Substitutions in a minibinder directed at a DUF3800 family protein

The target, a DUF3800 family protein from Kribbella sp. VKM Ac-2568: MPVHVFVDENKSRGLTLAAAHVPADEVAVNRKALRSLLLPGQERLHFNNETHARRQRIIEVIKGFHLMVDLYRADTDTLAARHLCLQGIVRDIAPTAERLVIERDESILAQDRRLLHEARDRFGCFDTLRWDLLVPKADPLLWVPDAVVWSWVRGGRWRQAVAPFCQLRQV

The 68-residue starting binder: MSFFDLEAITELFSSKSGKPEYRRFFLEYYKLRFEYFKAKAKGDKEKIEEVIKKIEKLAEKFKEALKK

Backbone model:
Amino acid sequence: MPVHVFVDENKSRGLTLAAAHVPADEVAVNRKALRSLLLPGQERLHFNNETHARRQRIIEVIKGFHLMVDLYRADTDTLAARHLCLQGIVRDIAPTAERLVIERDESILAQDRRLLHEARDRFGCFDTLRWDLLVPKADPLLWVPDAVVWSWVRGGRWRQAVAPFCQLRQV
Amino acid sequence: MSFFDLEAITELFSSKSGKPEYRRFFLEYYKLRFEYFKAKAKGDKEKIEEVIKKIEKLAEKFKEALKK
């Protein structure tokens, strides 16, 4: 079962990365479901900018996917901490994933590319794992880790809503 | 009743990432993780217990393979 993995980060209270795992044969139907949640004129879902009513609706749609989310955390939001989390993601998906999609950050693009190249080599997936750095409007599946990581970091009822399909991982 | 610790089992498999001799173990465990989280999201207690038994059986086989 080939898998695609979609990653976003949250910098509140340190650094948390969410890696959402989606079966490759379900990405198209899941993208369609996510696009159906857009309001007129909206190009992407950005969970921090949504009302709570829409947040609940978005989570209910996501819960219907075949989905699991791994969470990677550091106490500081440094580039070094980000890269340790990304290494952990590649370590954990190397045996099974064919595609890794991470939200593009122009300010650290070269550093991210170098890390991902090195991590694929280190974990033996250079020929099997392809990665893409994309802006959120380019792939609606990036809206999933955005929603989940926000909810997890927020805590309380929001964390409870996503916890059934999340697992905290060692970095 | 045996102790079930999904986190410890997941980290055991991750500790051997990149080793091609264990690829079939990784693929099977990954499939069972998906089944587990799908059952958890639905609150399907019977399916959760069924999948837990499969995960424990696979983890024991993996631990035996690591000894050799």

The target site combined a largely nonpolar surface, including Val3, His21, Pro23, Met68, Pro95 and Phe165, with a polar stretch from Gln167 to Gln170. The binder's second helix laid Tyr30, Phe34 and Phe37 on the former, while its first helix met the latter through Leu6, Thr10 and Glu11. All structures and binding outcomes here are predictions, with no experimental measurements behind them. Each design was made from the best one so far, called the working design, and compared with it.

1. E11D+R33V+F34L altered both helices. Glu11 and Arg33 had formed salt bridges with target Arg169 and Asp70, respectively, and Phe34 had spanned the nonpolar surface. Predicted affinity after these substitutions was greatly reduced. The binder shifted, both bridges vanished, and Leu34 fell short of target Met1, Val3 and His21. Lost charge pairing and thinner packing could both have contributed.

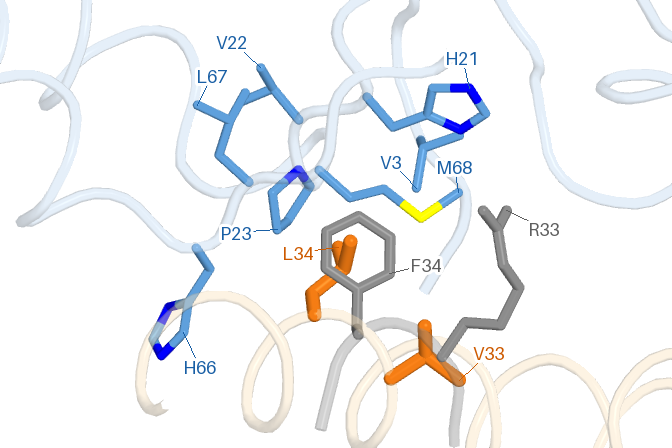
F34L and R33V near target Val3, His21, Pro23 and Met68, with old side chains gray, new ones orange and target residues blue. In every panel, a dashed line is a polar contact in that particular model; the description keeps to bonds found in a majority of the models.

2. F26Y+L27V+K40R lay in the second helix, where Phe26 had rested on target Pro95, Leu27 on Thr96, and Lys40 lightly on Pro164. This variant was predicted to bind more tightly and became the working design. Tyr26 hydrogen-bonded to the target backbone at Asp92, and Arg40 at Ala163 and Pro164, while Val27 made little contact. The new bonds plausibly outweighed the lost packing, although no substitution was tested alone.

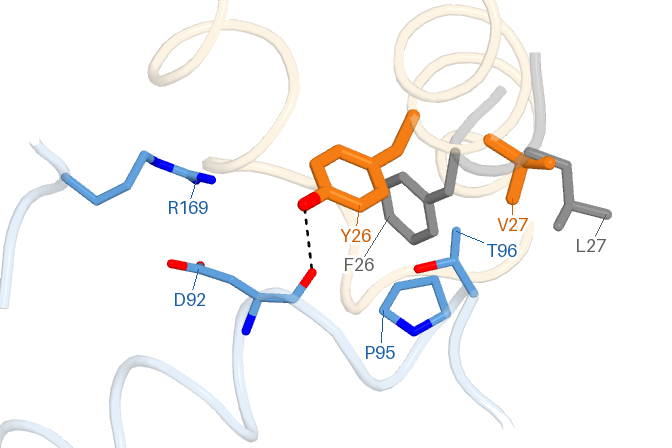
F26Y and L27V beside target Asp92, Pro95 and Thr96.

3. S14Q+R23N+K38S replaced Ser14, hydrogen-bonded to target Arg169; Arg23, lying against target Pro95; and Lys38, which met target His66 and the Gly64 backbone. The combination did essentially nothing to modelled binding and was not retained. Gln14 leaned on target Arg91, while Asn23 and Ser38 only grazed the surface, suggesting that the old contacts were dispensable.

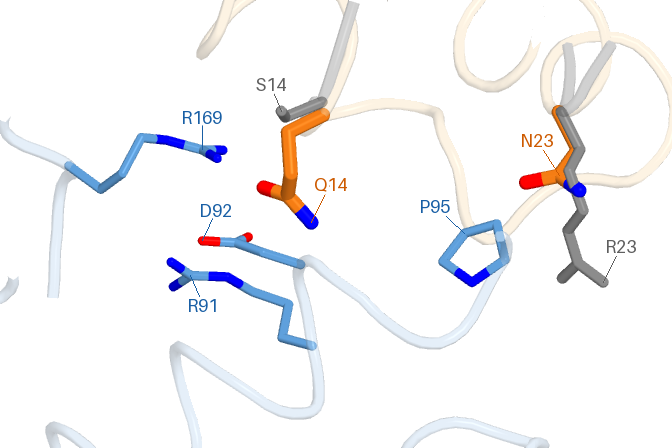
S14Q and R23N with target Arg91, Pro95 and Arg169.

4. E7W+Y26S changed Glu7, which had touched target Gln167, and Tyr26, which had engaged target Asp92 and Pro95. The variant was dropped, its expected binding far worse. Trp7 lay on target Arg169. Ser26 still reached Pro95 but lost the Asp92 bond, and first-helix hydrogen bonds to target Gln167 and Gln170 disappeared. Either serine's short reach or tryptophan's bulk may have been responsible.

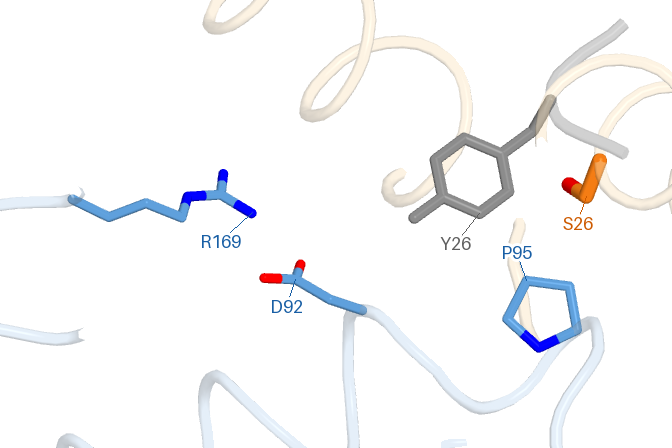
Y26S beside target Asp92, Pro95 and Arg169.

5. Y30V+K38S shortened Lys38, next to target His66, and Tyr30, which had covered target Val3, Met68 and Thr96 and hydrogen-bonded to His21. The prediction was a probable wash, and the working design stood. Val30 kept only Thr96, and Ser38 made glancing contacts. The structure did not explain why losing so much contact cost so little.

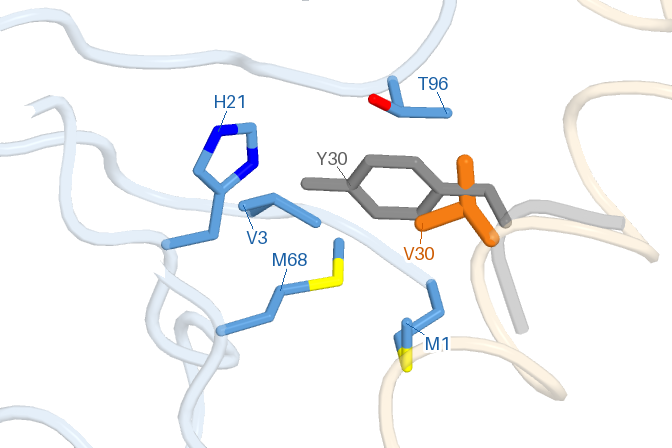
Y30V among target Val3, His21, Met68 and Thr96.

6. R23Q+R33K+F34L involved Arg23, on target Pro95; Arg33, bonded to target Asp70 and Gln167; and the broadly packed Phe34. Relative to the working design, it greatly weakened the computed association. Gln23 gained a bond to the Pro95 backbone, but Lys33 lost both polar links while remaining near the like-charged target Arg169. Leu34 retained only target Leu67 and Met68. Arginine's branched donor group, the aromatic ring, or both apparently mattered.

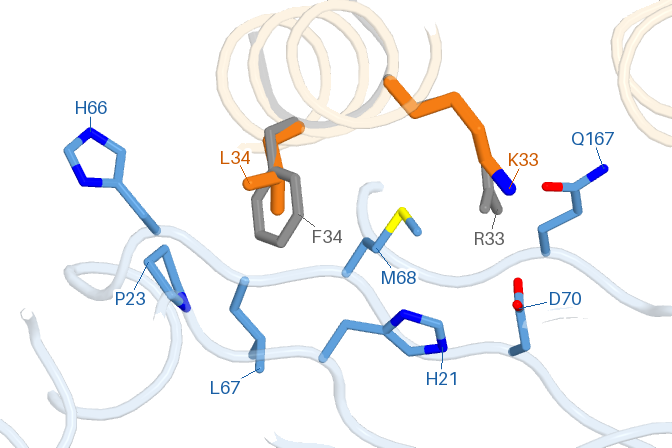
F34L and R33K with target Leu67, Met68, Asp70 and Gln167.

7. Y30L+F37L removed the rings of Tyr30, beside target His21, and Phe37, which had lain against target Met68 and Phe165 through Gln167. Predicted affinity afterward was much lower. The binder moved, Leu30 scarcely reached the target, Leu37 settled on target Pro164 and Phe165, and first-helix bonds to Gln167 broke. Since valine had been tolerated at position 30, F37L was the likelier cause, though unproven.

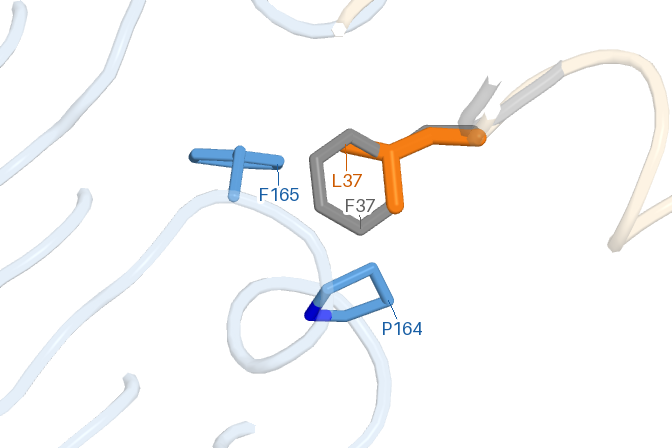
F37L near target Pro164 and Phe165, with the old binder laid onto the new pose.

8. S14Q+A41K replaced Ser14, bonded to target Arg169, and Ala41, which had only brushed target Lys63, Pro164 and Phe165. This variant was expected to bind more tightly and became the working design. Gln14 rested on target Arg91. Lys41 packed against the residues alanine had brushed and hydrogen-bonded to the Lys63 and Phe65 backbone of the target. Lysine's long chain and terminal amine plausibly suited this edge, although its effect was not isolated.

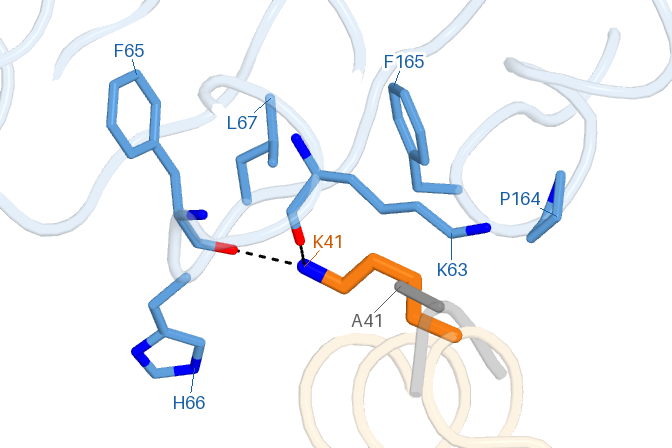
A41K among target Lys63, Phe65, Pro164 and Phe165.

9. R23K+Y30H+I48T changed Arg23 on target Pro95, Tyr30 on target His21, and the third-helix Ile48, which had no lasting target contact. The effect on predicted binding was negligible, and none was kept. Lys23 still met Pro95, His30 preserved the His21 hydrogen bond and most packing, and Thr48 stayed uninvolved. The replacements seemed to do much the same work.

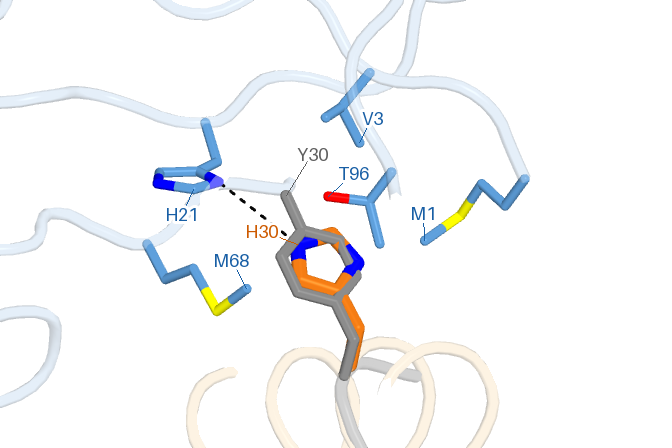
Y30H with target Val3, His21, Met68 and Thr96.

10. Y30H+R40K paired the same ring exchange with replacement of Arg40, which had touched target Pro164 and bonded to the Ala163 backbone. The variant brought neither gain nor loss in computed binding and was set aside. His30 again bonded to target His21, while Lys40 merely skimmed Pro164, suggesting that arginine's backbone bond contributed little here.

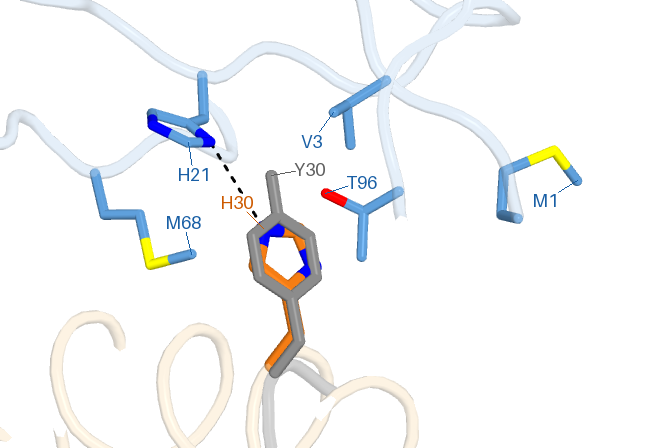
Y30H beside target Met1, Val3, His21 and Met68.

11. E11D+K38G shortened Glu11, which had engaged target Arg169 and Gln170, and Lys38, by now without a steady partner. Modelling indicated a probable draw, so neither was adopted. Asp11 kept the salt bridge but lost the Gln170 backbone bond, and Gly38 remained unengaged. The shorter acid evidently could suffice, pointing to the other substitutions in design 1.

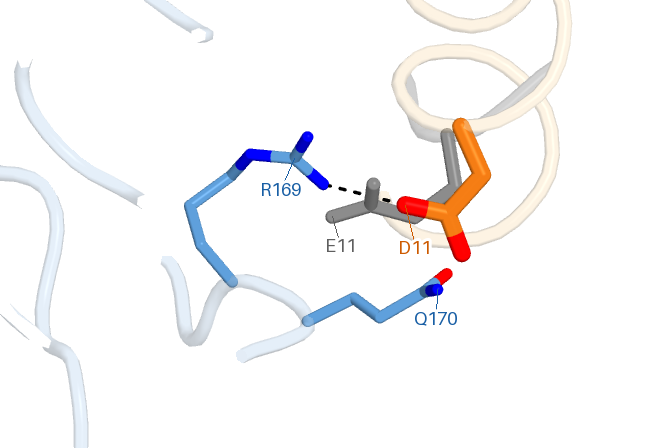
E11D beside target Arg169 and Gln170.

12. Y30L+R33P replaced two residues lying on target Met68: Tyr30, also bonded to target His21, and Arg33, paired with target Asp70. Against the working design, it sharply weakened the predicted association. No reliable binding arrangement emerged, so new contacts could not be assigned. Proline may have distorted the second helix besides removing the charge.

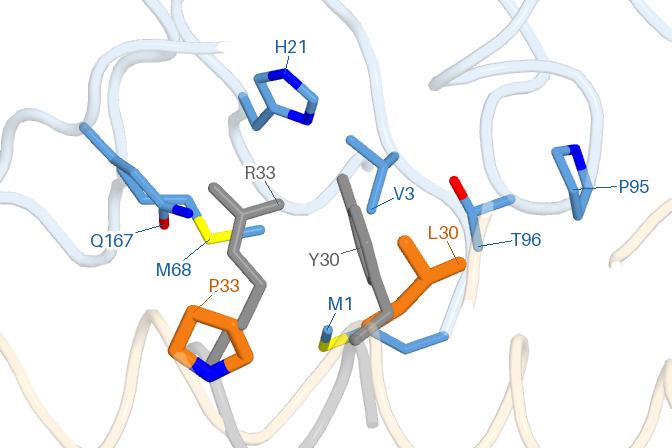
Y30L and R33P laid onto the earlier design's pose, near target His21, Met68 and Gln167.

13. L6Y+Y30F+F37M altered Leu6 on target Gln167, Tyr30 on target His21, and Phe37 on target Met68, Phe165 and Cys166. Expected affinity after these changes fell steeply. The binder could not be placed with confidence, leaving the cause open. Crowding at position 6, the missing hydroxyl at 30 and a flexible chain at 37 were all possibilities.

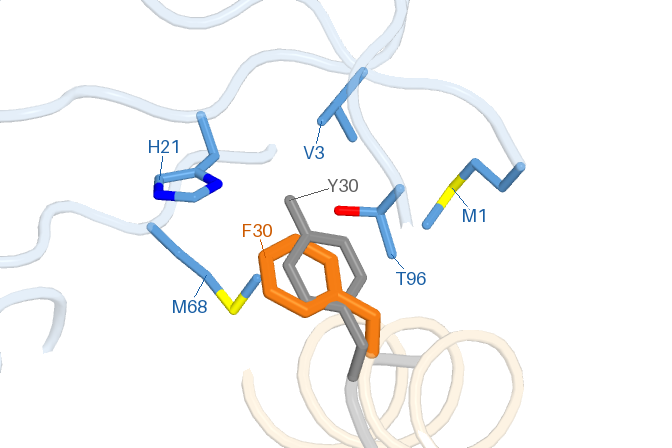
Y30F among target Val3, His21, Met68 and Thr96.

14. Y30F+F34D removed the Tyr30 hydroxyl beside target His21 and replaced Phe34, which had covered target Met1, His21, Pro23, Leu67 and Met68. This variant was predicted to bind far less tightly than the working design. Its placement was too uncertain to interpret, but burying a carboxylate on that largely nonpolar surface would probably have been costly.

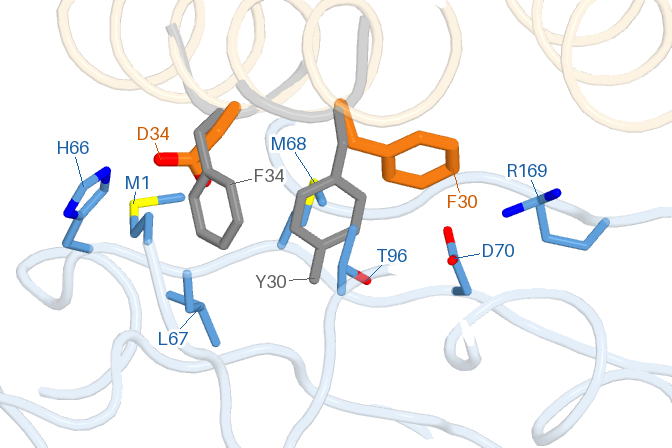
F34D and Y30F laid onto the earlier design's pose, near target Met1, Leu67 and Met68.

15. F3K+E11D changed Phe3, a loop residue with no stable target contact, and Glu11, the partner of target Arg169 and Gln170. The pair did essentially nothing to computed binding and was not carried forward. Lys3 found no partner, and Asp11 held only the Arg169 salt bridge, which appeared to be enough.

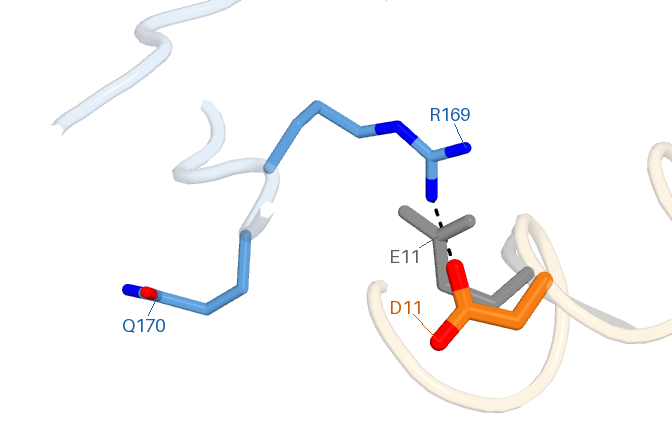
E11D with target Arg169 and Gln170.

16. E11D+R23K conserved the charges of Glu11, paired with target Arg169, and Arg23, resting on target Pro95. The variant showed no predicted gain or loss, and the working design stood. Asp11 kept the bridge while releasing target Gln170, and Lys23 lay on Pro95, presumably offering a similar aliphatic stem.

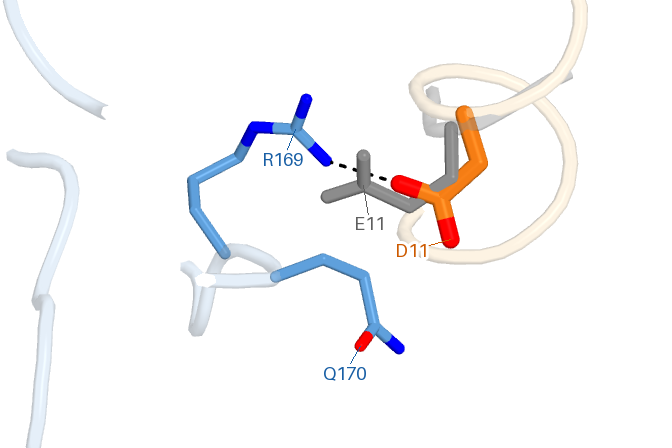
E11D near target Arg169 and Gln170.

The best design overall was design 8, which carried S14Q+F26Y+L27V+K40R+A41K and was predicted to bind far better than the starting binder.

Its sequence: MSFFDLEAITELFQSKSGKPEYRRFYVEYYKLRFEYFKARKKGDKEKIEEVIKKIEKLAEKFKEALKK

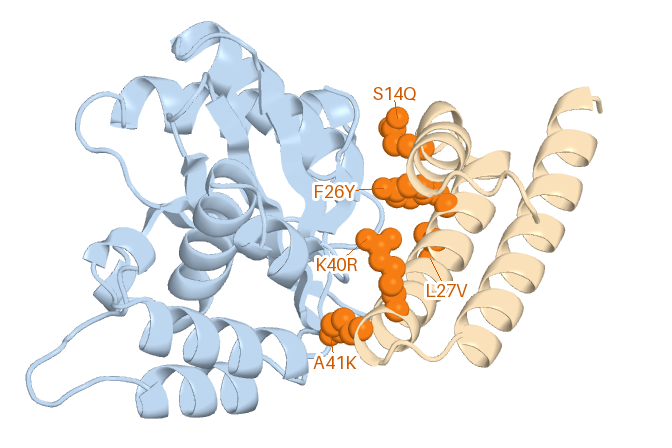
The whole final complex, with the target pale blue, the binder pale orange and side chains differing from the start as orange spheres.

The predictions favored a second helix presenting Phe34 and Phe37 to the nonpolar surface around target Met68, with Arg33 linking target Asp70 and Gln167. Every design that altered one of these three fared far worse, although always alongside other substitutions. On the first helix, Leu6 and Thr10 held target Gln167, and either acid at position 11 could pair with target Arg169.

Predicted gains accompanied side chains long enough to donate hydrogen bonds to the target backbone, notably Tyr26 and Lys41, while Arg40 appeared replaceable by lysine. Binder positions 23 and 38 were permissive. Position 30 accepted tyrosine, histidine or valine; leucine and phenylalanine there appeared only in unfavorable combinations. The predictions argued against smaller or charged replacements for Phe34, giving up the Phe37 ring, and lysine, valine or proline at 33, as well as tryptophan at 7 together with serine at 26.